The surface that this nanobody covers on the PDZ domain of human PDZ domain-containing protein 8 has two parts. One is formed by strands near the ends of the domain, where hydrophobic side chains lie among charged ones. The other is a short helix with its neighbouring loops.

Target sequence: TVELIKGNLQSVGLTLRLVQSTDGYAGHVIIETVAPNSPAAIADLQRGDRLIAIGGVKITSTLQVLKLIKQAGDRVLVYYERPV

Starting nanobody: EVQLVESGGGVVQPGGSLRLSCAASGFTFSREVMYWYRQAAGIERELIAAINKGGNTLYVDSVKGRFTISRDNSENTMYLQMNSLRAEDTGLYYCATSLPLLRGLHKRYWGQGTLVTVSS

At the helix, binder residues V33 in CDR1 and N52 and L58 in CDR2 gather around target I42. Along the strands, binder Y35 and L47 rest against target I5, while CDR3 meets target E3, R75 and L77. Binder Y37 and R108 both engage target D74, in an adjoining loop.

Numbering is sequential along each chain and follows no antibody scheme. Residues belong to the binder unless marked as the target's, and each design is built on the best one so far, called the baseline. All structures and binding changes are computed predictions, not measurements.

## Design 1: V33L/A50L

Set against the baseline, V33L/A50L is predicted to underperform it. V33 lies against target I42, which A50 in CDR2 only grazes. With leucine at both positions, the nanobody has no reliable placement. Two larger side chains beside the same isoleucine may crowd it, though their effects cannot be separated here.

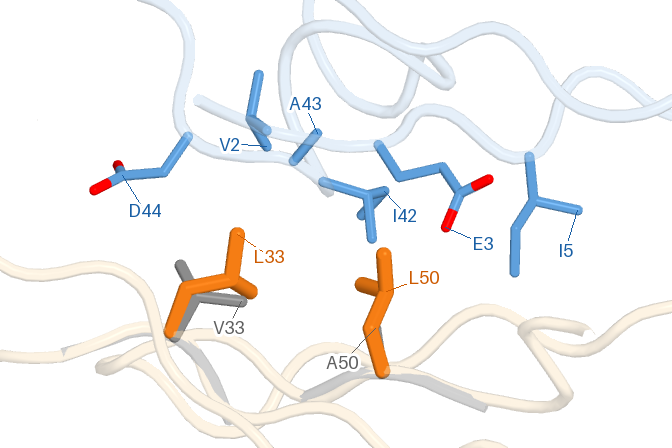
V33L/A50L near target V2, E3, I5 and I42 to D44, with the old binder overlaid on the new pose; old side chains are gray, new ones orange and target residues blue. Each close-up shows one of several predicted models, with close polar atoms joined by dashes; only those that persist from model to model count as bonds in the text.

## Design 2: A50M/L58K/G104Y

With A50M/L58K/G104Y, the modelled complex weakens. L58 normally nestles among target L9, S38, P39 and I42, whereas A50 just brushes target I42 and G104 in CDR3 skims target T1 and L77. The new arrangement is too uncertain to read. A charged lysine could suit the largely nonpolar site of L58 poorly, but either gain in bulk might also matter.

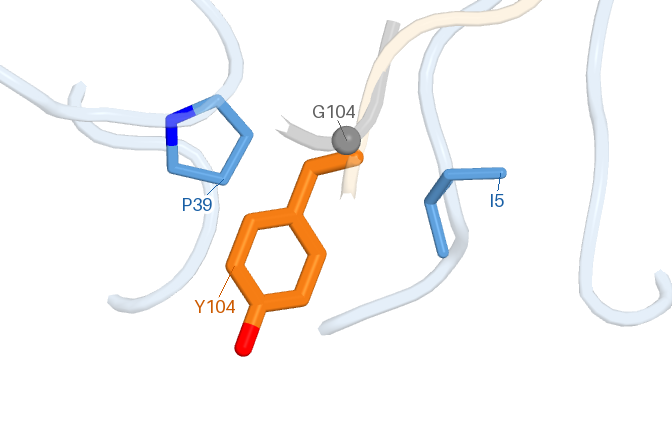
G104Y with target I5 and P39, the old binder overlaid on the new pose.

## Design 3: K53R/L58A/S98G

According to the model, K53R/L58A/S98G likely diminishes binding. K53 in CDR2 hardly reaches target D44, and arginine preserves its charge. The other mutations remove most of the leucine facing the helix and the CDR3 serine that hydrogen-bonds to target E3. No dependable pose emerges, perhaps because both parts of the interface lose support at once.

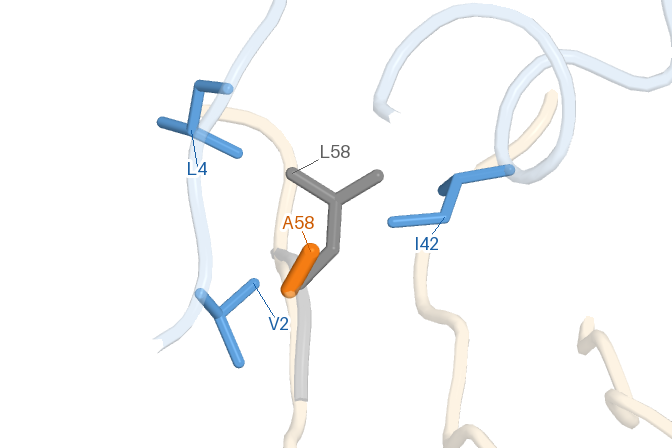
L58A with target V2, L4 and I42, the old binder overlaid on the new pose.

## Design 4: H106Y

The prediction for H106Y is a slight gain in binding. In CDR3, H106 sits against target E3 and L77. Tyrosine keeps both contacts, extends to target V2 and hydrogen-bonds to the backbone of target T1. Its longer, hydroxyl-tipped side chain appears to span this end of the strands better. Y106 is carried forward in the new baseline.

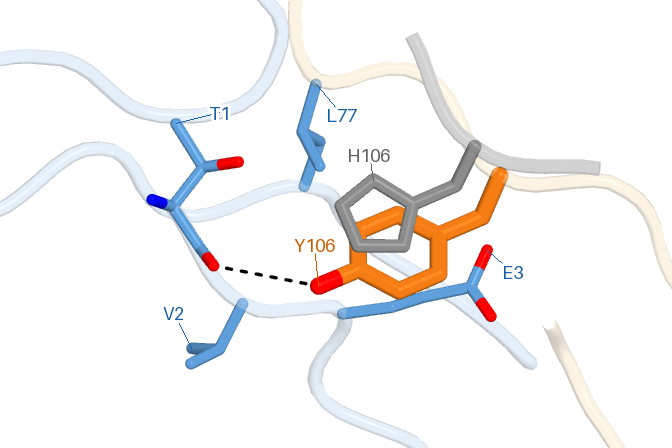
H106Y beside target T1, V2, E3 and L77.

## Design 5: T57S/S98L/Y106Q

Were the binder to take on T57S/S98L/Y106Q, the expected result would be a large loss of binding. T57 in CDR2 bonds to target N37 through its backbone, which serine could also do. Leucine, however, cannot replace the hydrogen bond from S98 to target E3, and glutamine lacks the ring that covers target V2, E3 and L77. These are plausible causes only, since the new pose is unresolved.

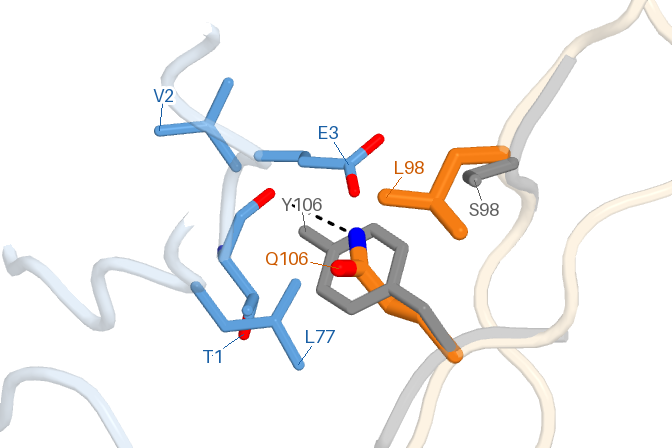
Y106Q and S98L with target T1, V2, E3 and L77, the old binder overlaid on the new pose.

## Design 6: L58I/S98R/Y106M

The calculations indicate that L58I/S98R/Y106M strongly disfavors complex formation. It reshapes the leucine at the target helix, puts a long cation in place of the serine bonded to target E3, and trades the ring over the strands for a flexible chain. With three contacts altered and no trustworthy structure, no single mutation can be blamed.

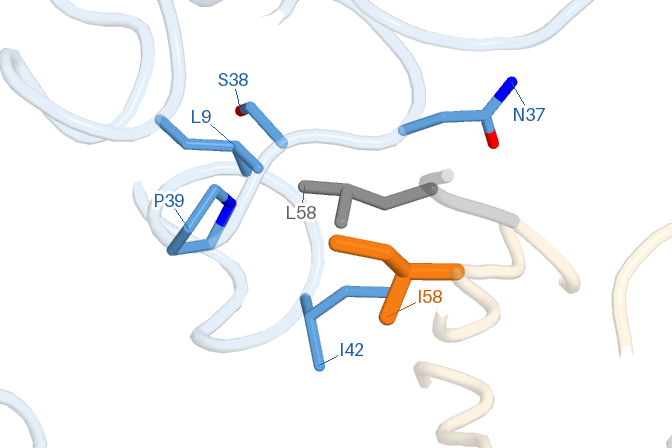
L58I among target L9, N37, S38, P39 and I42.

## Design 7: T57A/L58A/R108L

T57A/L58A/R108L is predicted to fall far short of the baseline. Beforehand, the backbone of T57 bonds to target N37, L58 covers the helix, and R108 in CDR3 lies along target R75. Afterwards the model cannot place the binder with confidence. Alanine retains an ordinary backbone, so the side chains lost at 58 and 108 are the likelier causes.

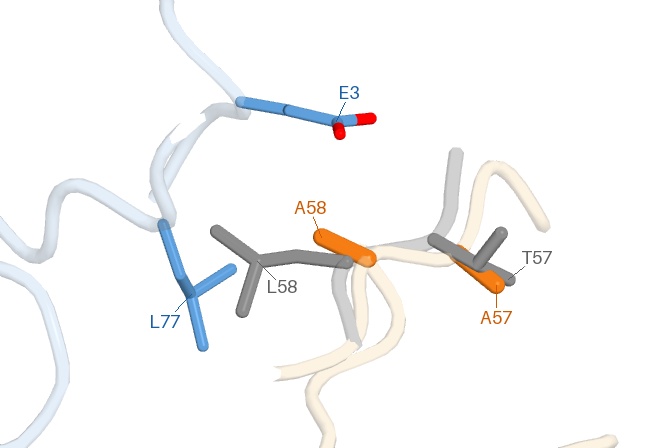
L58A and T57A with target E3 and L77, the old binder overlaid on the new pose.

## Design 8: V33L

Owing to V33L, the computed complex weakens. Leucine touches target I42 just as valine does, but CDR2 is disturbed. N52 loses its contact with target I42 and its hydrogen bond to the backbone of target A41, and T57 loses its bond to target N37.

A new contact between V60 and target L9 and a salt bridge from R108 to target D74 do not make up the difference. The longer reach of leucine may nudge CDR2 off the helix, which shows why a mutation's neighbours need checking too.

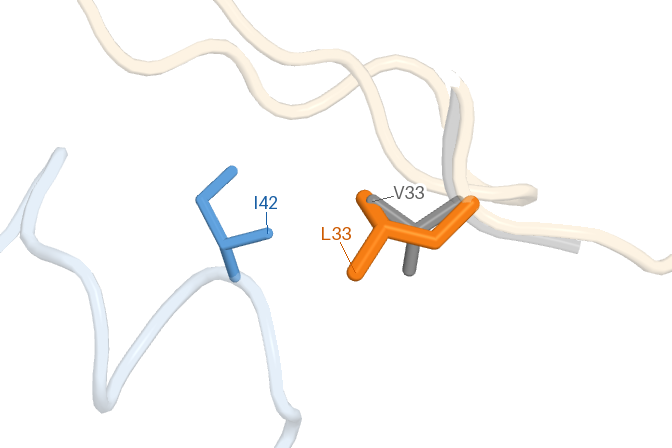
V33L beside target I42.

## Design 9: L58G/S98G/L105Q

From what the model says, L58G/S98G/L105Q likely diminishes binding a great deal. L105 in CDR3 has no consistent target contact, but the glycines strip away the side chains that meet the helix and target E3. They may also loosen the backbone. The pose is indeterminate, as in design 3, which trims the same two positions.

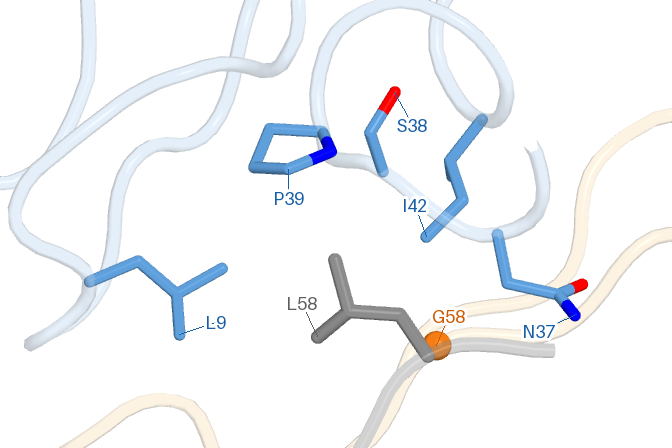
L58G among target L9, N37, S38, P39 and I42.

## Design 10: V33I

The computed call for V33I is essentially no change in binding. Isoleucine maintains the contact with target I42, and R108 picks up a salt bridge to target E3 without evident benefit. Unlike leucine, isoleucine branches next to the backbone as valine does, which may be why the CDR2 contacts survive. The baseline keeps V33.

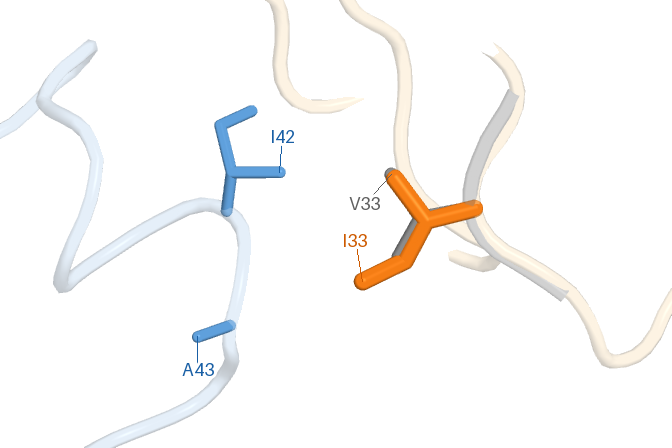
V33I beside target I42 and A43.

## Design 11: R108L

If the binder takes on R108L, the predicted result is a large loss of binding. In the baseline, R108 lies against target R75, a pairing of positive charges that looks unfavorable. Yet leucine alone is enough to leave the pose in doubt. Arginine reaches target D74 or E3 in related designs, so its attraction to these acids probably outweighs the repulsion. This mutation could also suffice to explain design 7.

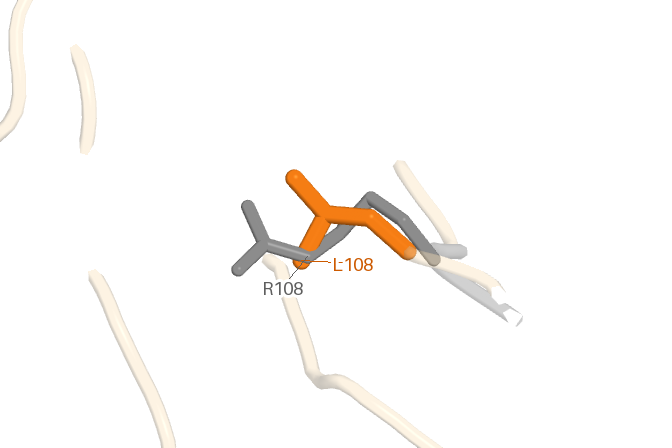
R108L, the old binder overlaid on the new pose, with no target residue near enough to draw.

## Design 12: L105W/Y106V/R108F

In the calculations, L105W/Y106V/R108F heavily disfavors the complex. Position 105 has no stable contact to lose. Valine at 106 is probably too short to reach target T1 as tyrosine does, and phenylalanine at 108 removes the charge near target D74. The new contacts cannot be established, but the result agrees with design 11.

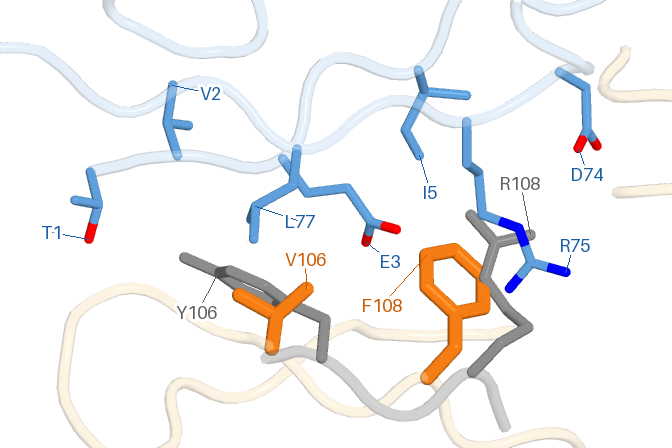
R108F and Y106V with target T1, V2, E3, I5, D74, R75 and L77.

## Design 13: V33T/Y106H/R108Q

Compared with the baseline, V33T/Y106H/R108Q is expected to bind less well. Threonine brings a hydroxyl beside target I42, histidine undoes the modest gain of design 4, and glutamine neutralizes the position next to target R75. The binder finds no convincing placement. Histidine is compatible with one in the starting design, so suspicion falls mainly on the lost arginine.

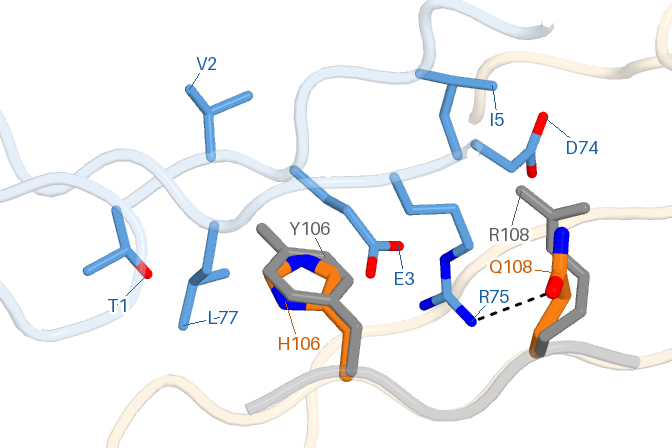
Y106H and R108Q with target T1, V2, E3, I5, D74, R75 and L77.

## Design 14: V33T/L105R/Y106F

With V33T/L105R/Y106F, the modelled complex strengthens slightly. F106 still covers target V2, E3 and L77 but has no hydroxyl for target T1. T33 touches target I42 more lightly than valine, position 105 remains without a lasting contact, and N52 loses its bond to target A41. These losses do not explain the gain. All three mutations enter the baseline.

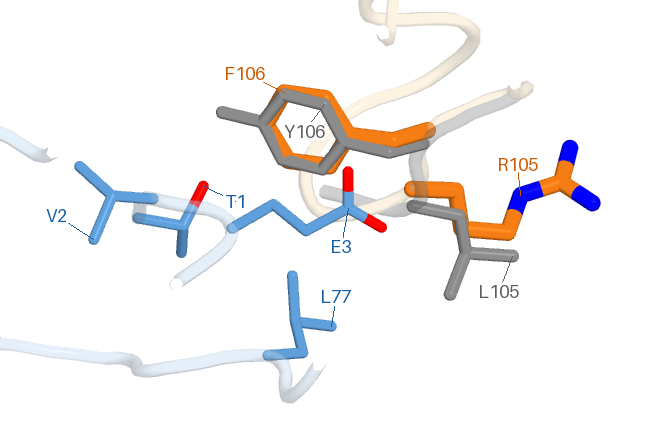
Y106F and L105R with target T1, V2, E3 and L77.

## Design 15: F106Y

The model suggests that F106Y likely reduces binding. Both rings lie on target V2, E3 and L77, but this time tyrosine makes no hydrogen bond to target T1. The decline comes even though T33 settles against target I42 and N52 regains its bond to target A41. One reading is that a hydroxyl at an interface is a cost unless it finds a partner. F106 stays in the baseline.

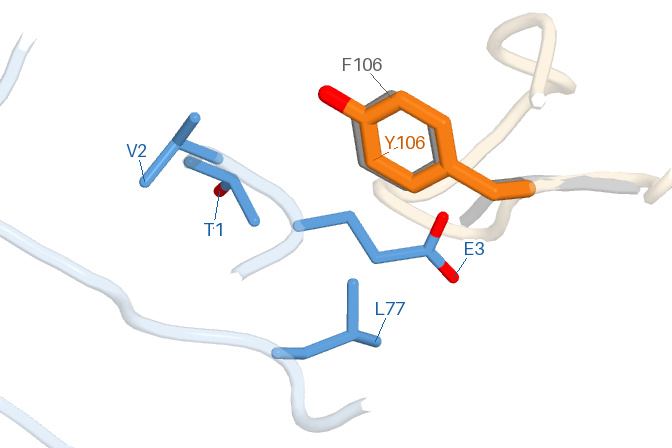
F106Y beside target T1, V2, E3 and L77.

## Design 16: T57K/S98R/R108D

The predicted verdict on T57K/S98R/R108D is a loss of binding. Locally, the contacts look attractive. Position 57 goes from glancing contacts to a backbone bond with target N37. R98 replaces serine's hydrogen bond with a salt bridge to target E3 and a bond to its backbone, and also touches target I5. D108 pairs with target R75.

However, target D74 loses both its salt bridge with R108 and its contacts with Y37, which bonds to target R75 instead. R98 also brings positive charge near target R75, and F106 leaves target V2. The new pairings seem to be worth less than the hold on target D74.

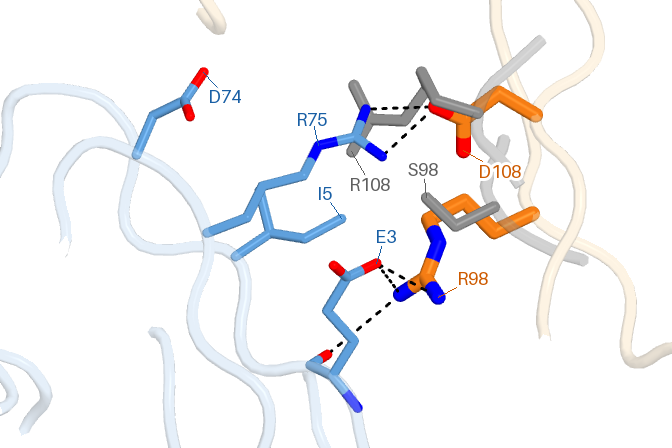
S98R and R108D with target E3, I5, D74 and R75.

## Design 17: G54H/S98N

Were the binder to adopt G54H/S98N, predicted binding would improve. H54 in CDR2 just reaches target D44, where glycine has no regular contact, and N98 preserves serine's hydrogen bond to target E3. Nearby, the backbone of F106 gains a hydrogen bond to target R75, while R108 stops pressing against that residue and keeps its salt bridge. CDR3 may be seated better, although neither mutation can be credited alone. Both join the baseline.

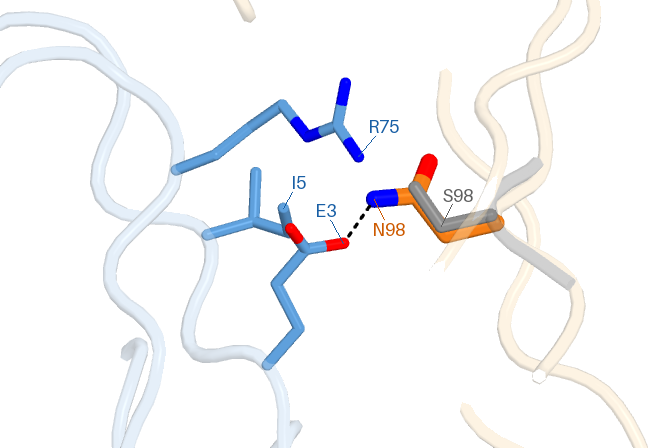
S98N with target E3, I5 and R75.

## Design 18: T33P/G55L/F106Y

The calculations indicate that T33P/G55L/F106Y favors complex formation. Proline, like threonine, only skims target I42, and position 55 in CDR2 makes no persistent contact before or after. Y106 keeps the contacts of phenylalanine and adds the hydrogen bond to the backbone of target T1 that is missing in design 15.

Y35 and A50 now close against target I42 as well. Proline may shape CDR1 in a way that allows this fit, but the gain belongs to the set, which becomes the baseline.

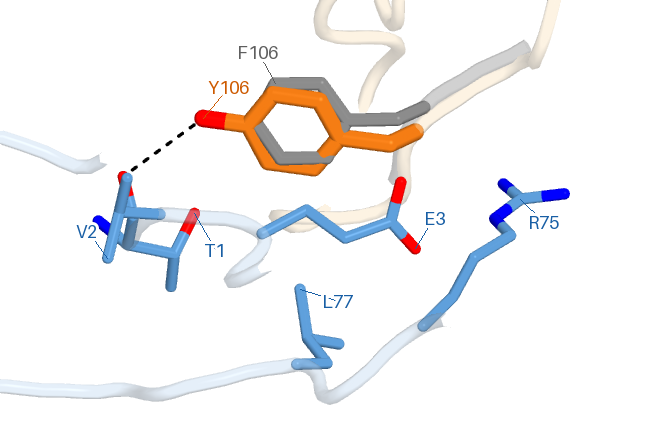
F106Y with target T1, V2, E3, R75 and L77.

## Design 19: L58K/K107W/R108D

Against the baseline, L58K/K107W/R108D is predicted to perform far worse. Lysine replaces the leucine lying on target N37, S38, P39 and I42, and tryptophan replaces a CDR3 lysine that scarcely meets target R75. Aspartate reverses the charge that pairs with target D74. No credible pose remains, plausibly because both parts of the surface now face mismatched chemistry.

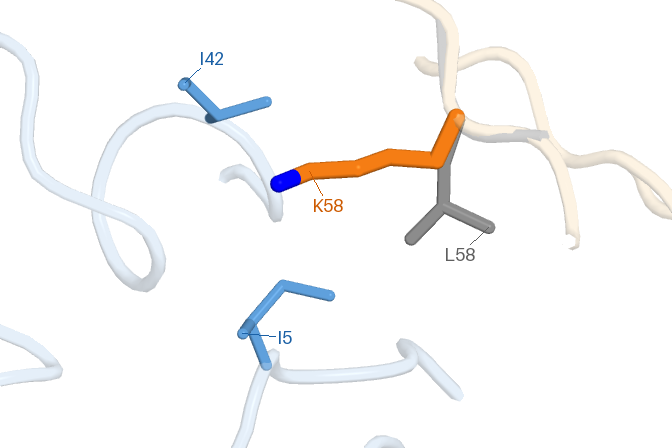
L58K with target I5 and I42, the old binder overlaid on the new pose.

## What the predictions favor

The best overall is design 18, which differs from the start by V33P/G54H/G55L/S98N/L105R/H106Y. It is predicted to bind far better than the starting nanobody, with moderate confidence in the modelled interface.

Final nanobody: EVQLVESGGGVVQPGGSLRLSCAASGFTFSREPMYWYRQAAGIERELIAAINKHLNTLYVDSVKGRFTISRDNSENTMYLQMNSLRAEDTGLYYCATNLPLLRGRYKRYWGQGTLVTVSS

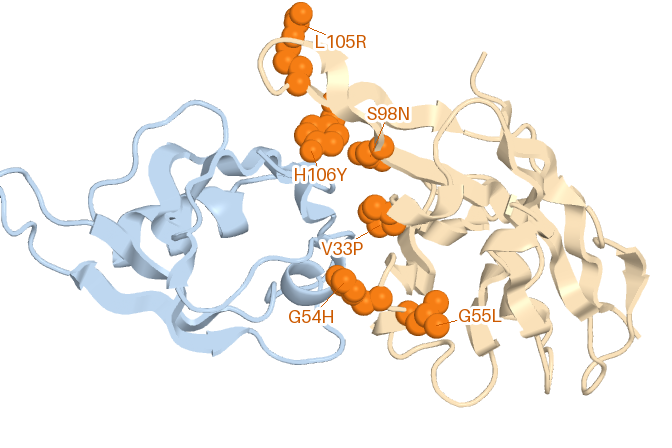
The final complex, with the target pale blue, the binder pale orange and side chains that differ from the start as orange spheres.

At the helix, the predictions favor a close, mostly nonpolar fit around target I42, supplied by Y35, A50, N52 and L58, with hydrogen bonds from N52 and the backbone of T57. Leucine is the safest choice at 58: every design replacing it fares worse, although none changes it alone. Position 33 accepts valine or isoleucine and, in combination with other mutations, threonine or proline. Leucine there is disfavored, and extra bulk at 50 is suspect.

Along the strands, they favor an aromatic ring at 106 over target V2, E3 and L77, with tyrosine appearing useful when its hydroxyl reaches target T1. A small polar residue at 98, serine or asparagine, suits target E3. Arginine at 108 and framework Y37 hold target D74, while Y35 and L47 cover target I5 and G7. The new residues at 54, 55 and 105 make little or no contact, and their individual value is unknown.

The predictions argue against replacing R108 merely because target R75 is close, against giving up the ring at 106, and against adding salt bridges at the expense of the contacts around target D74.